# Nanobody design against MetA-pathway of phenol degradation

The target was the protein annotated as MetA-pathway of phenol degradation, from Gammaproteobacteria.

Target sequence: MRKTALYSAIVVAGVSVSSGALASEWKYTLGTDISSGDYGDSAETEIVSTPFTASYSPSDKWTFKASMPFVQIEGPGGVVPGGDGGVVVGRGNGNGLGNGGQQTQETEIYSESGLGDLWLTGTYSLEPVAERWFFDLSAKYKVPTADEEKGLGTGEADYSLQAEVFTVAGNFTPFATVARKFKGDLPESEIKDVWYMSVGSGYTLTENNSVGLSLDYQQATTDTSDPSTELFGYFNHKLNNQWSAMAYAYMGLADGSPDQGFGFQLSYRPGN

Starting nanobody, numbered sequentially: EVQLVESGGGLVQAGGSLRLSCVASGIGASTEFMAWYRQPPGNERDWVATIYKSFTYYADSVKGRFTVSRDNAKNTLYLQMNSLEPEDTATYYCWDAFLNIWGQGTLVTVSS

Predicted structure:
Amino acid sequence: MRKTALYSAIVVAGVSVSSGALASEWKYTLGTDISSGDYGDSAETEIVSTPFTASYSPSDKWTFKASMPFVQIEGPGGVVPGGDGGVVVGRGNGNGLGNGGQQTQETEIYSESGLGDLWLTGTYSLEPVAERWFFDLSAKYKVPTADEEKGLGTGEADYSLQAEVFTVAGNFTPFATVARKFKGDLPESEIKDVWYMSVGSGYTLTENNSVGLSLDYQQATTDTSDPSTELFGYFNHKLNNQWSAMAYAYMGLADGSPDQGFGFQLSYRPGN
Amino acid sequence: EVQLVESGGGLVQAGGSLRLSCVASGIGASTEFMAWYRQPPGNERDWVATIYKSFTYYADSVKGRFTVSRDNAKNTLYLQMNSLEPEDTATYYCWDAFLNIWGQGTLVTVSS
Repeated sequence: MRKTALYSAIVVAGVSVSSGALASEWKYTLGTDISSGDYGDSAETEIVSTPFTASYSPSDKWTFKASMPFVQIEGPGGVVPGGDGGVVVGRGNGNGLGNGGQQTQETEIYSESGLGDLWLTGTYSLEPVAERWFFDLSAKYKVPTADEEKGLGTGEADYSLQAEVFTVAGNFTPFATVARKFKGDLPESEIKDVWYMSVGSGYTLTENNSVGLSLDYQQATTDTSDPSTELFGYFNHKLNNQWSAMAYAYMGLADGSPDQGFGFQLSYRPGN
Repeated sequence: EVQLVESGGGLVQAGGSLRLSCVASGIGASTEFMAWYRQPPGNERDWVATIYKSFTYYADSVKGRFTVSRDNAKNTLYLQMNSLEPEDTATYYCWDAFLNIWGQGTLVTVSS
């Protein structure tokens, strides 16, 4: 399963470097992400995720986030990567199809929607190395709030540890991310802990506009799925000192079947 | 357009103090990642100090004498210069690292 876990990581990783948090501030983000892919199956899975995120930085060193998505999924069921590094499963407690197997029956298409899992993130900004390399360490925790019986989540907690580094070279802001993601298991499927890696750069076009690209990799989440490799691109626009917007798109590179997605975010910083 | 405007330069006797200001104005202005540079007469522009979030860094020649700080409410970067020496005579510039833009500079002259 190649797209949902990578899509989750891309959304989180790609935004944090370019905007820079100010001390003692709140930030609220409403986004939507639309993705589709076959994930090695004969039918497409379509996922629309609409997260709301509240971010609080009590100082220049600490940032805390809480994110709750509303998720809409349509597809043949089975275990697919969920938003923000989770796993989305079909009906019947995450083992996928409702008809007792795929060997002799036509694939059914299921549609489910509901609130997803709550994600909590803590980030600490380290003292820069050699006065030019800037590191952030993060821990993320998935509270299993999604309706497991609808297949919107696994019912298990997940967590991850992440390190990100960036620097500035003229208009470029090169960055790299590595994370270890620890996933809860399903009763009928083995979900593996995985490594995630991303490298890329932002580029400042004007004082209000920036773009960026990254190449993102994640190990397979199950023995029967493939690792994912994706190209991620974004455009960020500051409307004023309080409002900013981002549009992005991504595509899979690791399989002959194209998987792709795009999304938008609108962010608000009160007090500016 | 984001503009950086330095002020606070002038003539001061050796051992004296000055405080420079750099006001960042315009849509997109920020003081999150900024630096001070200086250009002595007839010489290249030299790095003086950097601020990123709450982290500060100084060139060896100014450590202990200069302090960089900011006021986020005013979008203003400061350079407090104490124990000034004639070698500190230069035009001082602020620089925004994310936008890669420079101010116009403010002249500091330290007399012996």

All structures and binding effects described here were predicted by computation, and none was measured.

## Contacts across the three CDRs

In round 1, the nanobody mutations G28D/K53D/F98Q sharply reduced predicted binding relative to the starting design, which served as the template (the best design so far). Originally, the G28 backbone hydrogen-bonded to target N241, K53 lay against target D60 and bonded to S125, and F98 covered target F166 and V168. The variant had no reliable pose. Placing an aspartate beside D60 or removing the aromatic ring could have hurt, but neither change was tested alone.

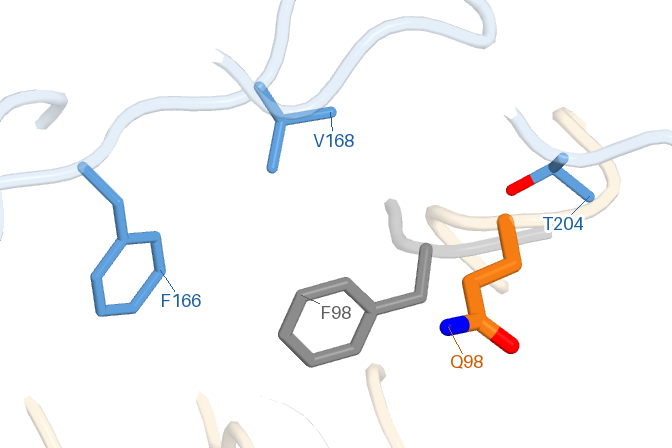
F98Q near target F166, V168 and T204, with the old side chain gray, the new one orange and target residues blue. Here and below, any dashes link polar atoms that lie close in one sampled model; the text goes by what most predictions agree on, which may be fewer bonds.

Round 2 tried F55N/Y57F/L99T, and predicted binding fell steeply. In the template, F55 rested on target K61 and L126 through P128, Y57 on target P128 and E131, and L99 on target E207. Smaller polar side chains at 55 and 99 may have sacrificed packing, though the new complex was too uncertain to show this.

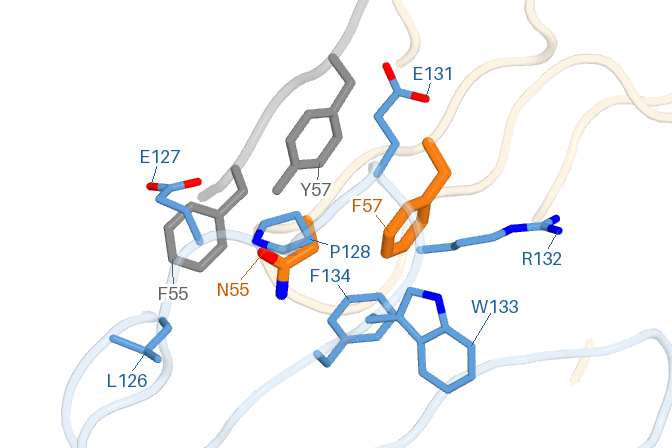
F55N/Y57F beside the target stretch from L126 to F134.

G28Y/K53R/F98N, in round 3, was predicted to diminish binding greatly. It altered the same contacts as round 1 and again gave no dependable structure. Keeping a positive charge near target D60 was not enough when glycine 28 and the ring at 98 were also replaced.

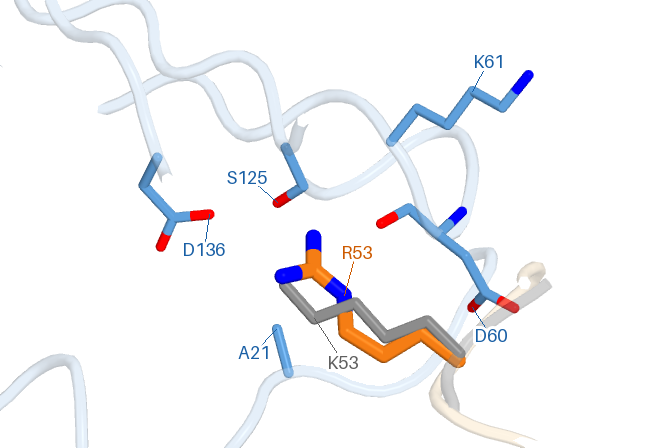
K53R laid onto the earlier design's pose, near target D60, K61, S125 and D136.

Round 4 introduced E32L/K53R/S54R, with a large loss of predicted binding. Template E32 had hydrogen-bonded to the backbone of target A21, while S54 lay against target D60 and bonded to it through its own backbone. Arginines might seem suited to that aspartate, but their bulk may have outweighed any attraction. The new contacts could not be assigned.

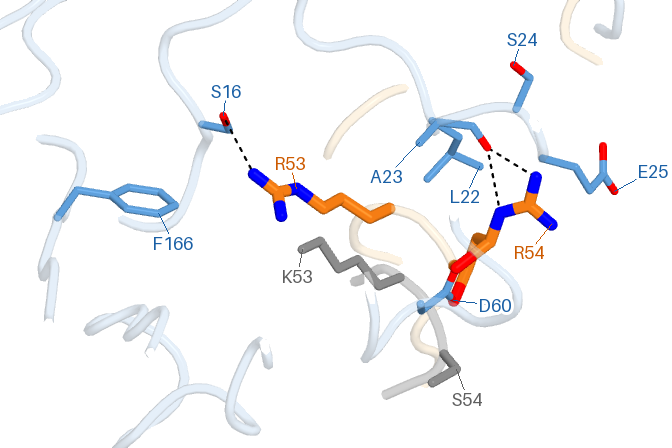
S54R/K53R with target residues including L22, E25, D60 and F166.

With K53R/S54Q/Y57I in round 5, predicted binding was again much reduced. All three mutations lay in CDR2, which faced target D60, S125, P128 and E131. Crowding near D60 was a possible cause, but there was no trustworthy pose to confirm it.

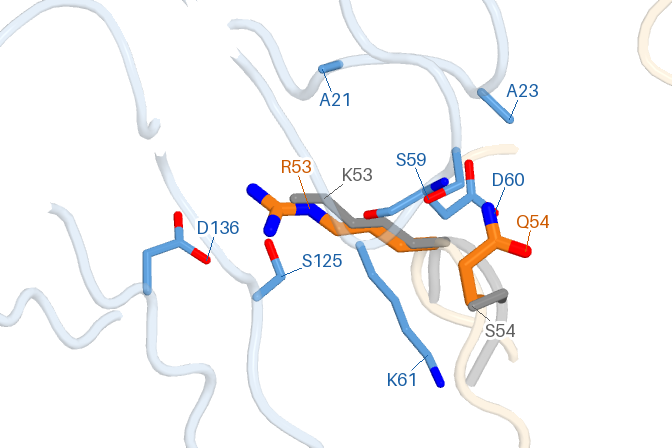
S54Q/K53R laid onto the earlier design's pose, near target S59, D60, K61 and S125.

## Side chains of CDR3 and CDR1

Round 6 made L99Y alone, which severely reduced predicted binding. Leucine had lain against target E207, whereas the tyrosine variant could not be placed with confidence. A large, rigid ring probably fitted poorly beside this target loop.

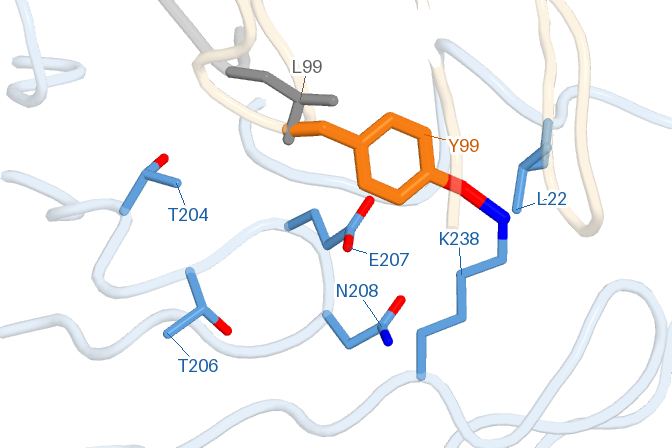
L99Y near target T204, T206, E207 and N208.

E32D, in round 7, was predicted to diminish binding. Aspartate kept the charge but was one carbon shorter, so it may have failed to reach the backbone of target A21 as glutamate had. Its own contacts remained uncertain.

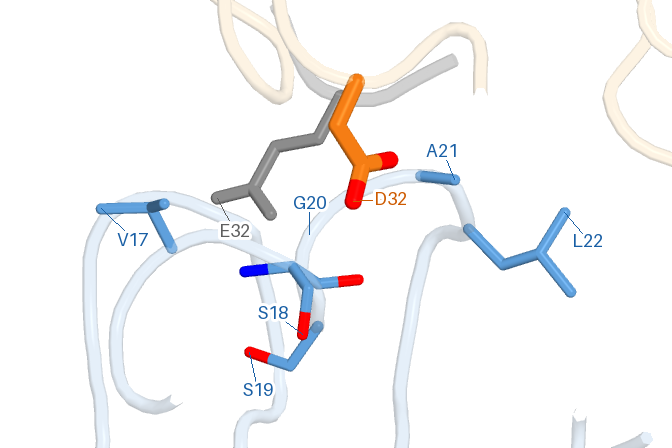
E32D beside target V17 through L22.

Predicted binding also dropped with F98Y in round 8. Phenylalanine had contacted target F166 and V168, with its backbone bonded to target T204. An added hydroxyl could be costly to bury on such a nonpolar surface, although the variant lacked a reliable pose.

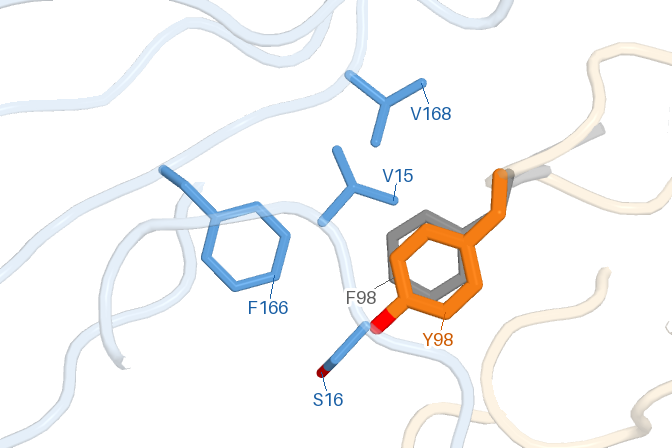
F98Y with target V15, S16, F166 and V168.

## The target loops around P128 and E207

Round 9 combined G28S/Y57F/L99V and left predicted binding essentially unchanged. The backbone hydrogen bond from position 28 moved from target N241 to K238. F57 kept target P128 and E131 and added F134, while V99 still met target E207. Elsewhere, nanobody E1 no longer sat near the like charge of E207, but F98 lost its packing against target F166 and V168. Gains and losses may have cancelled, and the starting design remained the template.

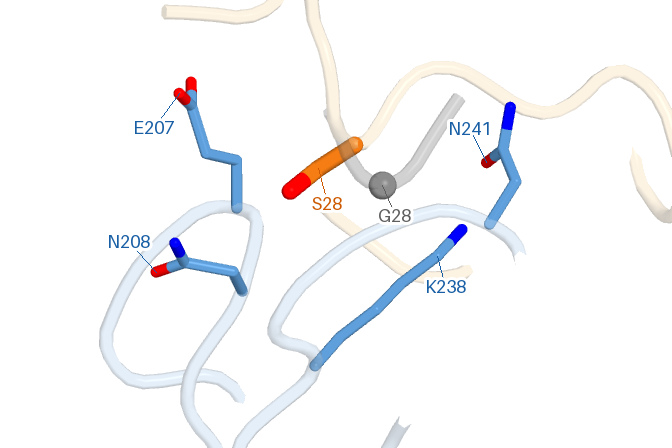
G28S near target E207, N208, K238 and N241.

Round 10 combined G28S/F55W/Y57I and improved predicted binding, making this the new template. S28 lay against target E207 and bonded to N208, replacing glycine's bond to N241. W55 retained the contacts of phenylalanine and also reached target S125, while I57 added target A130 to P128 and E131. In the nanobody framework, W47 gained contact with target E131, and E1 was no longer close to target E207. These changes came at the cost of I27's contact with target N240 and K53's bond to target S125. The broader tryptophan ring plausibly helped, but its effect was not isolated.

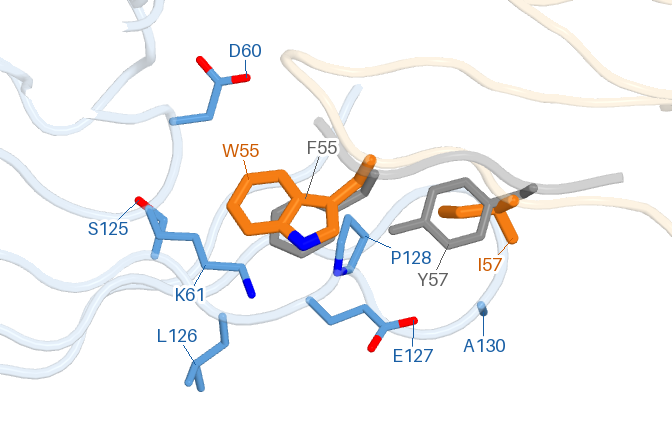
F55W/Y57I with target K61, S125 through P128, and A130.

## The hydrophobic patch around V168

A97Y, in round 11, was predicted to boost binding and was carried forward. Alanine had only grazed target V168 and G170. Tyrosine lay across target F134 and V168 and hydrogen-bonded to the backbone of E131, apparently filling unused space while finding a polar partner. Nanobody F33 and Y52 gained contacts with target F166 and P128, respectively, and K53 recovered its bond to target S125.

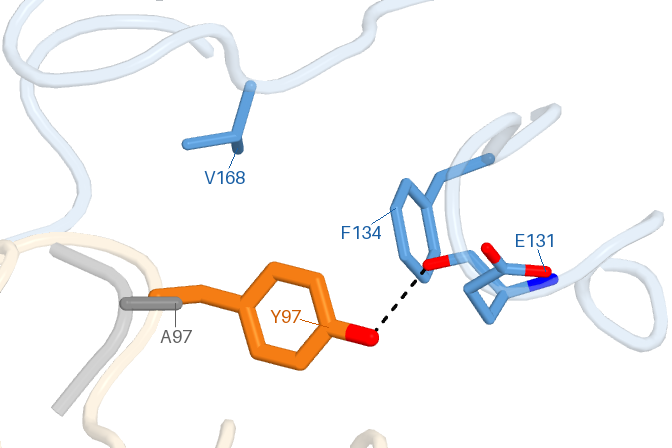
A97Y with target E131, F134 and V168.

Round 12 tested W95Y, which reduced predicted binding and was not kept. Tryptophan had only brushed target V168, and tyrosine made similarly faint contact with target G170. However, nanobody F33 and Y52 both lost target F166, and K53 lost its bond to target S125, although W55 and F98 made new contacts. W95 may therefore have mattered mainly by supporting its neighbors.

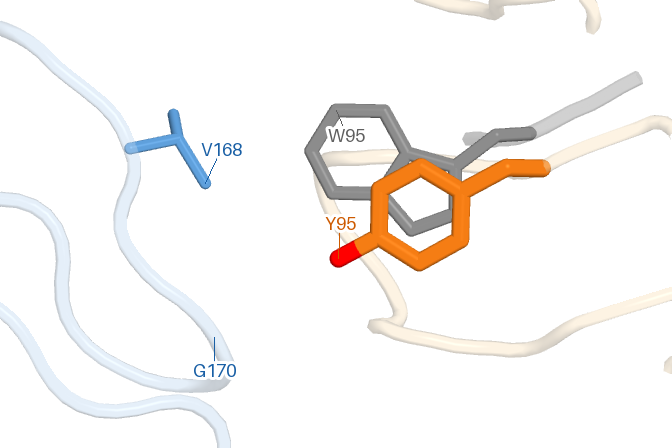
W95Y near target V168 and G170.

## The acidic edges at D60 and E207

In round 13, S54G greatly improved predicted binding and joined the template. Serine had pressed against target D60 and made a backbone hydrogen bond to it, whereas glycine scarcely reached D60 or K61. Across the interface, nanobody S28 gained a bond to the backbone of target E207. The contacts alone did not explain so large a gain. Glycine may have relieved crowding or allowed a more relaxed CDR2 turn.

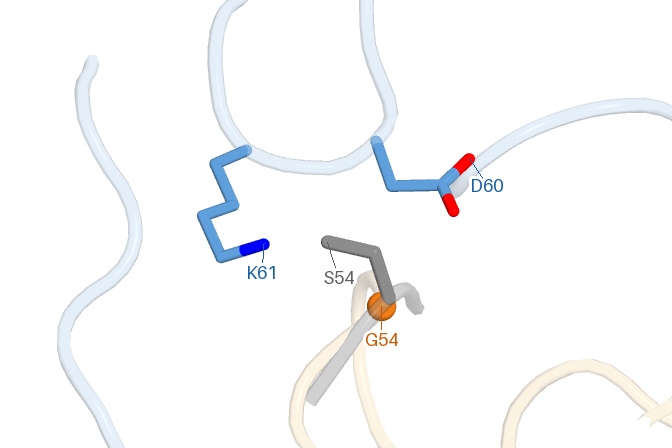
S54G beside target D60 and K61.

Predicted binding stayed about the same with E32K in round 14. By then E32 made only marginal contact with target S19. Lysine formed a salt bridge with target D60, and nanobody S30 bonded to the backbone of target G20. The new ion pair perhaps added little because D60 was already paired with nanobody R70. The template kept E32.

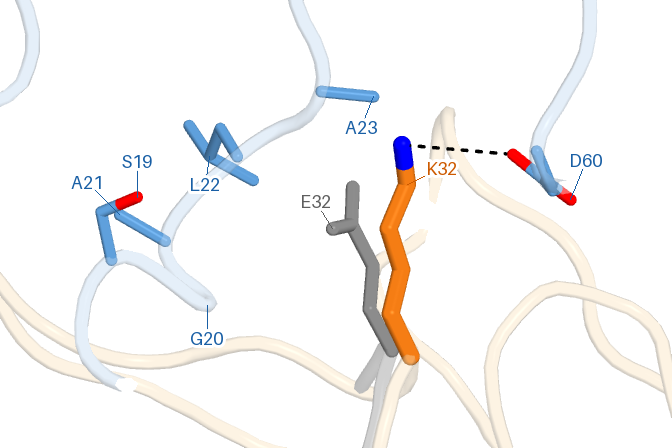
E32K with target S19 through A23 and D60.

Round 15 made the reversion S28G, with no appreciable change in predicted binding. Serine's packing and hydrogen bond at target E207 gave way to a backbone bond to target N241. The two arrangements seemed interchangeable, suggesting that the gain in round 10 owed more to F55W/Y57I. S28 stayed in the template.

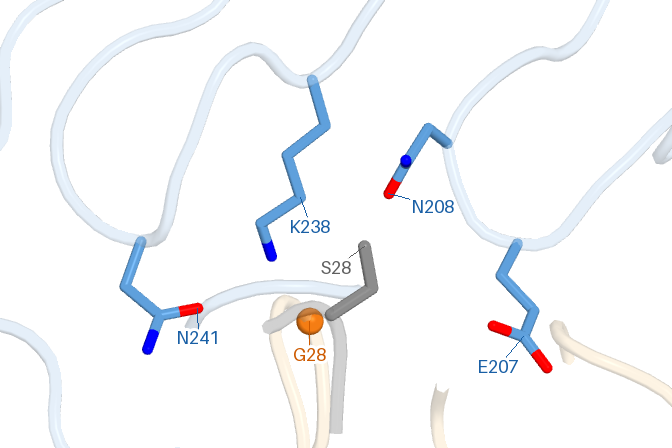
S28G near target E207, N208, K238 and N241.

G54L, in round 16, was predicted to diminish binding strongly and was discarded. Leucine restored the packing and backbone bond to target D60 that serine had made, while nanobody S28 lost its bond to target E207 and K53 its packing against target S125. Both serine and leucine thus contacted D60 more closely than glycine yet fared far worse, suggesting that a side chain here strained the wider interface.

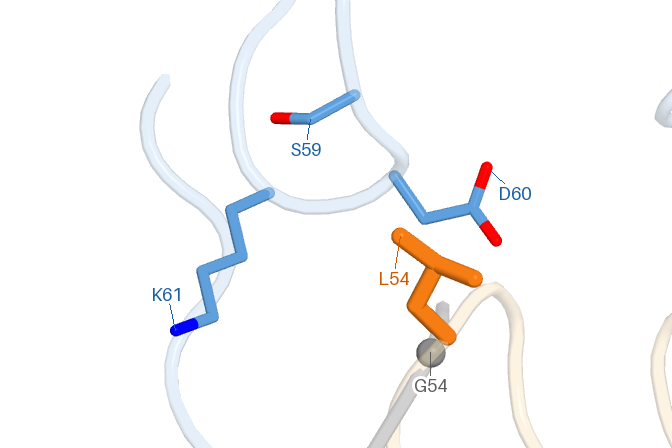
G54L beside target S59, D60 and K61.

## The whole interface

The best design came from round 13 and carried G28S/S54G/F55W/Y57I/A97Y. Its predicted binding was much improved over the start, and its interface was modelled with confidence.

Final sequence: EVQLVESGGGLVQAGGSLRLSCVASGISASTEFMAWYRQPPGNERDWVATIYKGWTIYADSVKGRFTVSRDNAKNTLYLQMNSLEPEDTATYYCWDYFLNIWGQGTLVTVSS

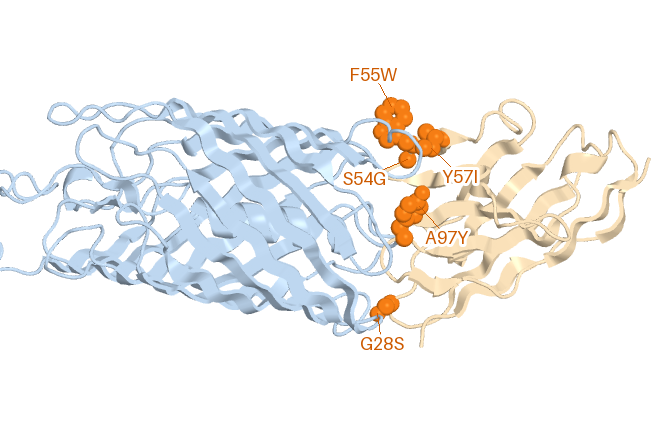
The final complex, with the target pale blue, the nanobody pale orange and side chains that differ from the start as orange spheres.

The predictions favored aromatic coverage of target F134, F166 and V168, supplied by nanobody F33, Y52, W95, Y97 and F98. Along target S125 to E131, they favored the large nonpolar pair W55 and I57. Near target D60, the preferred arrangement had glycine at 54, with positively charged K53 and R70 retained. Beside target E207, position 99 appeared to suit an aliphatic side chain, while 28 accepted glycine or serine.

The changes to avoid, by these predictions, were a side chain at 54, tyrosine at 95, 98 or 99, and, at least in the starting design, aspartate at 32. Filling space over the hydrophobic patch improved predicted binding, whereas adding contacts to target D60 did not.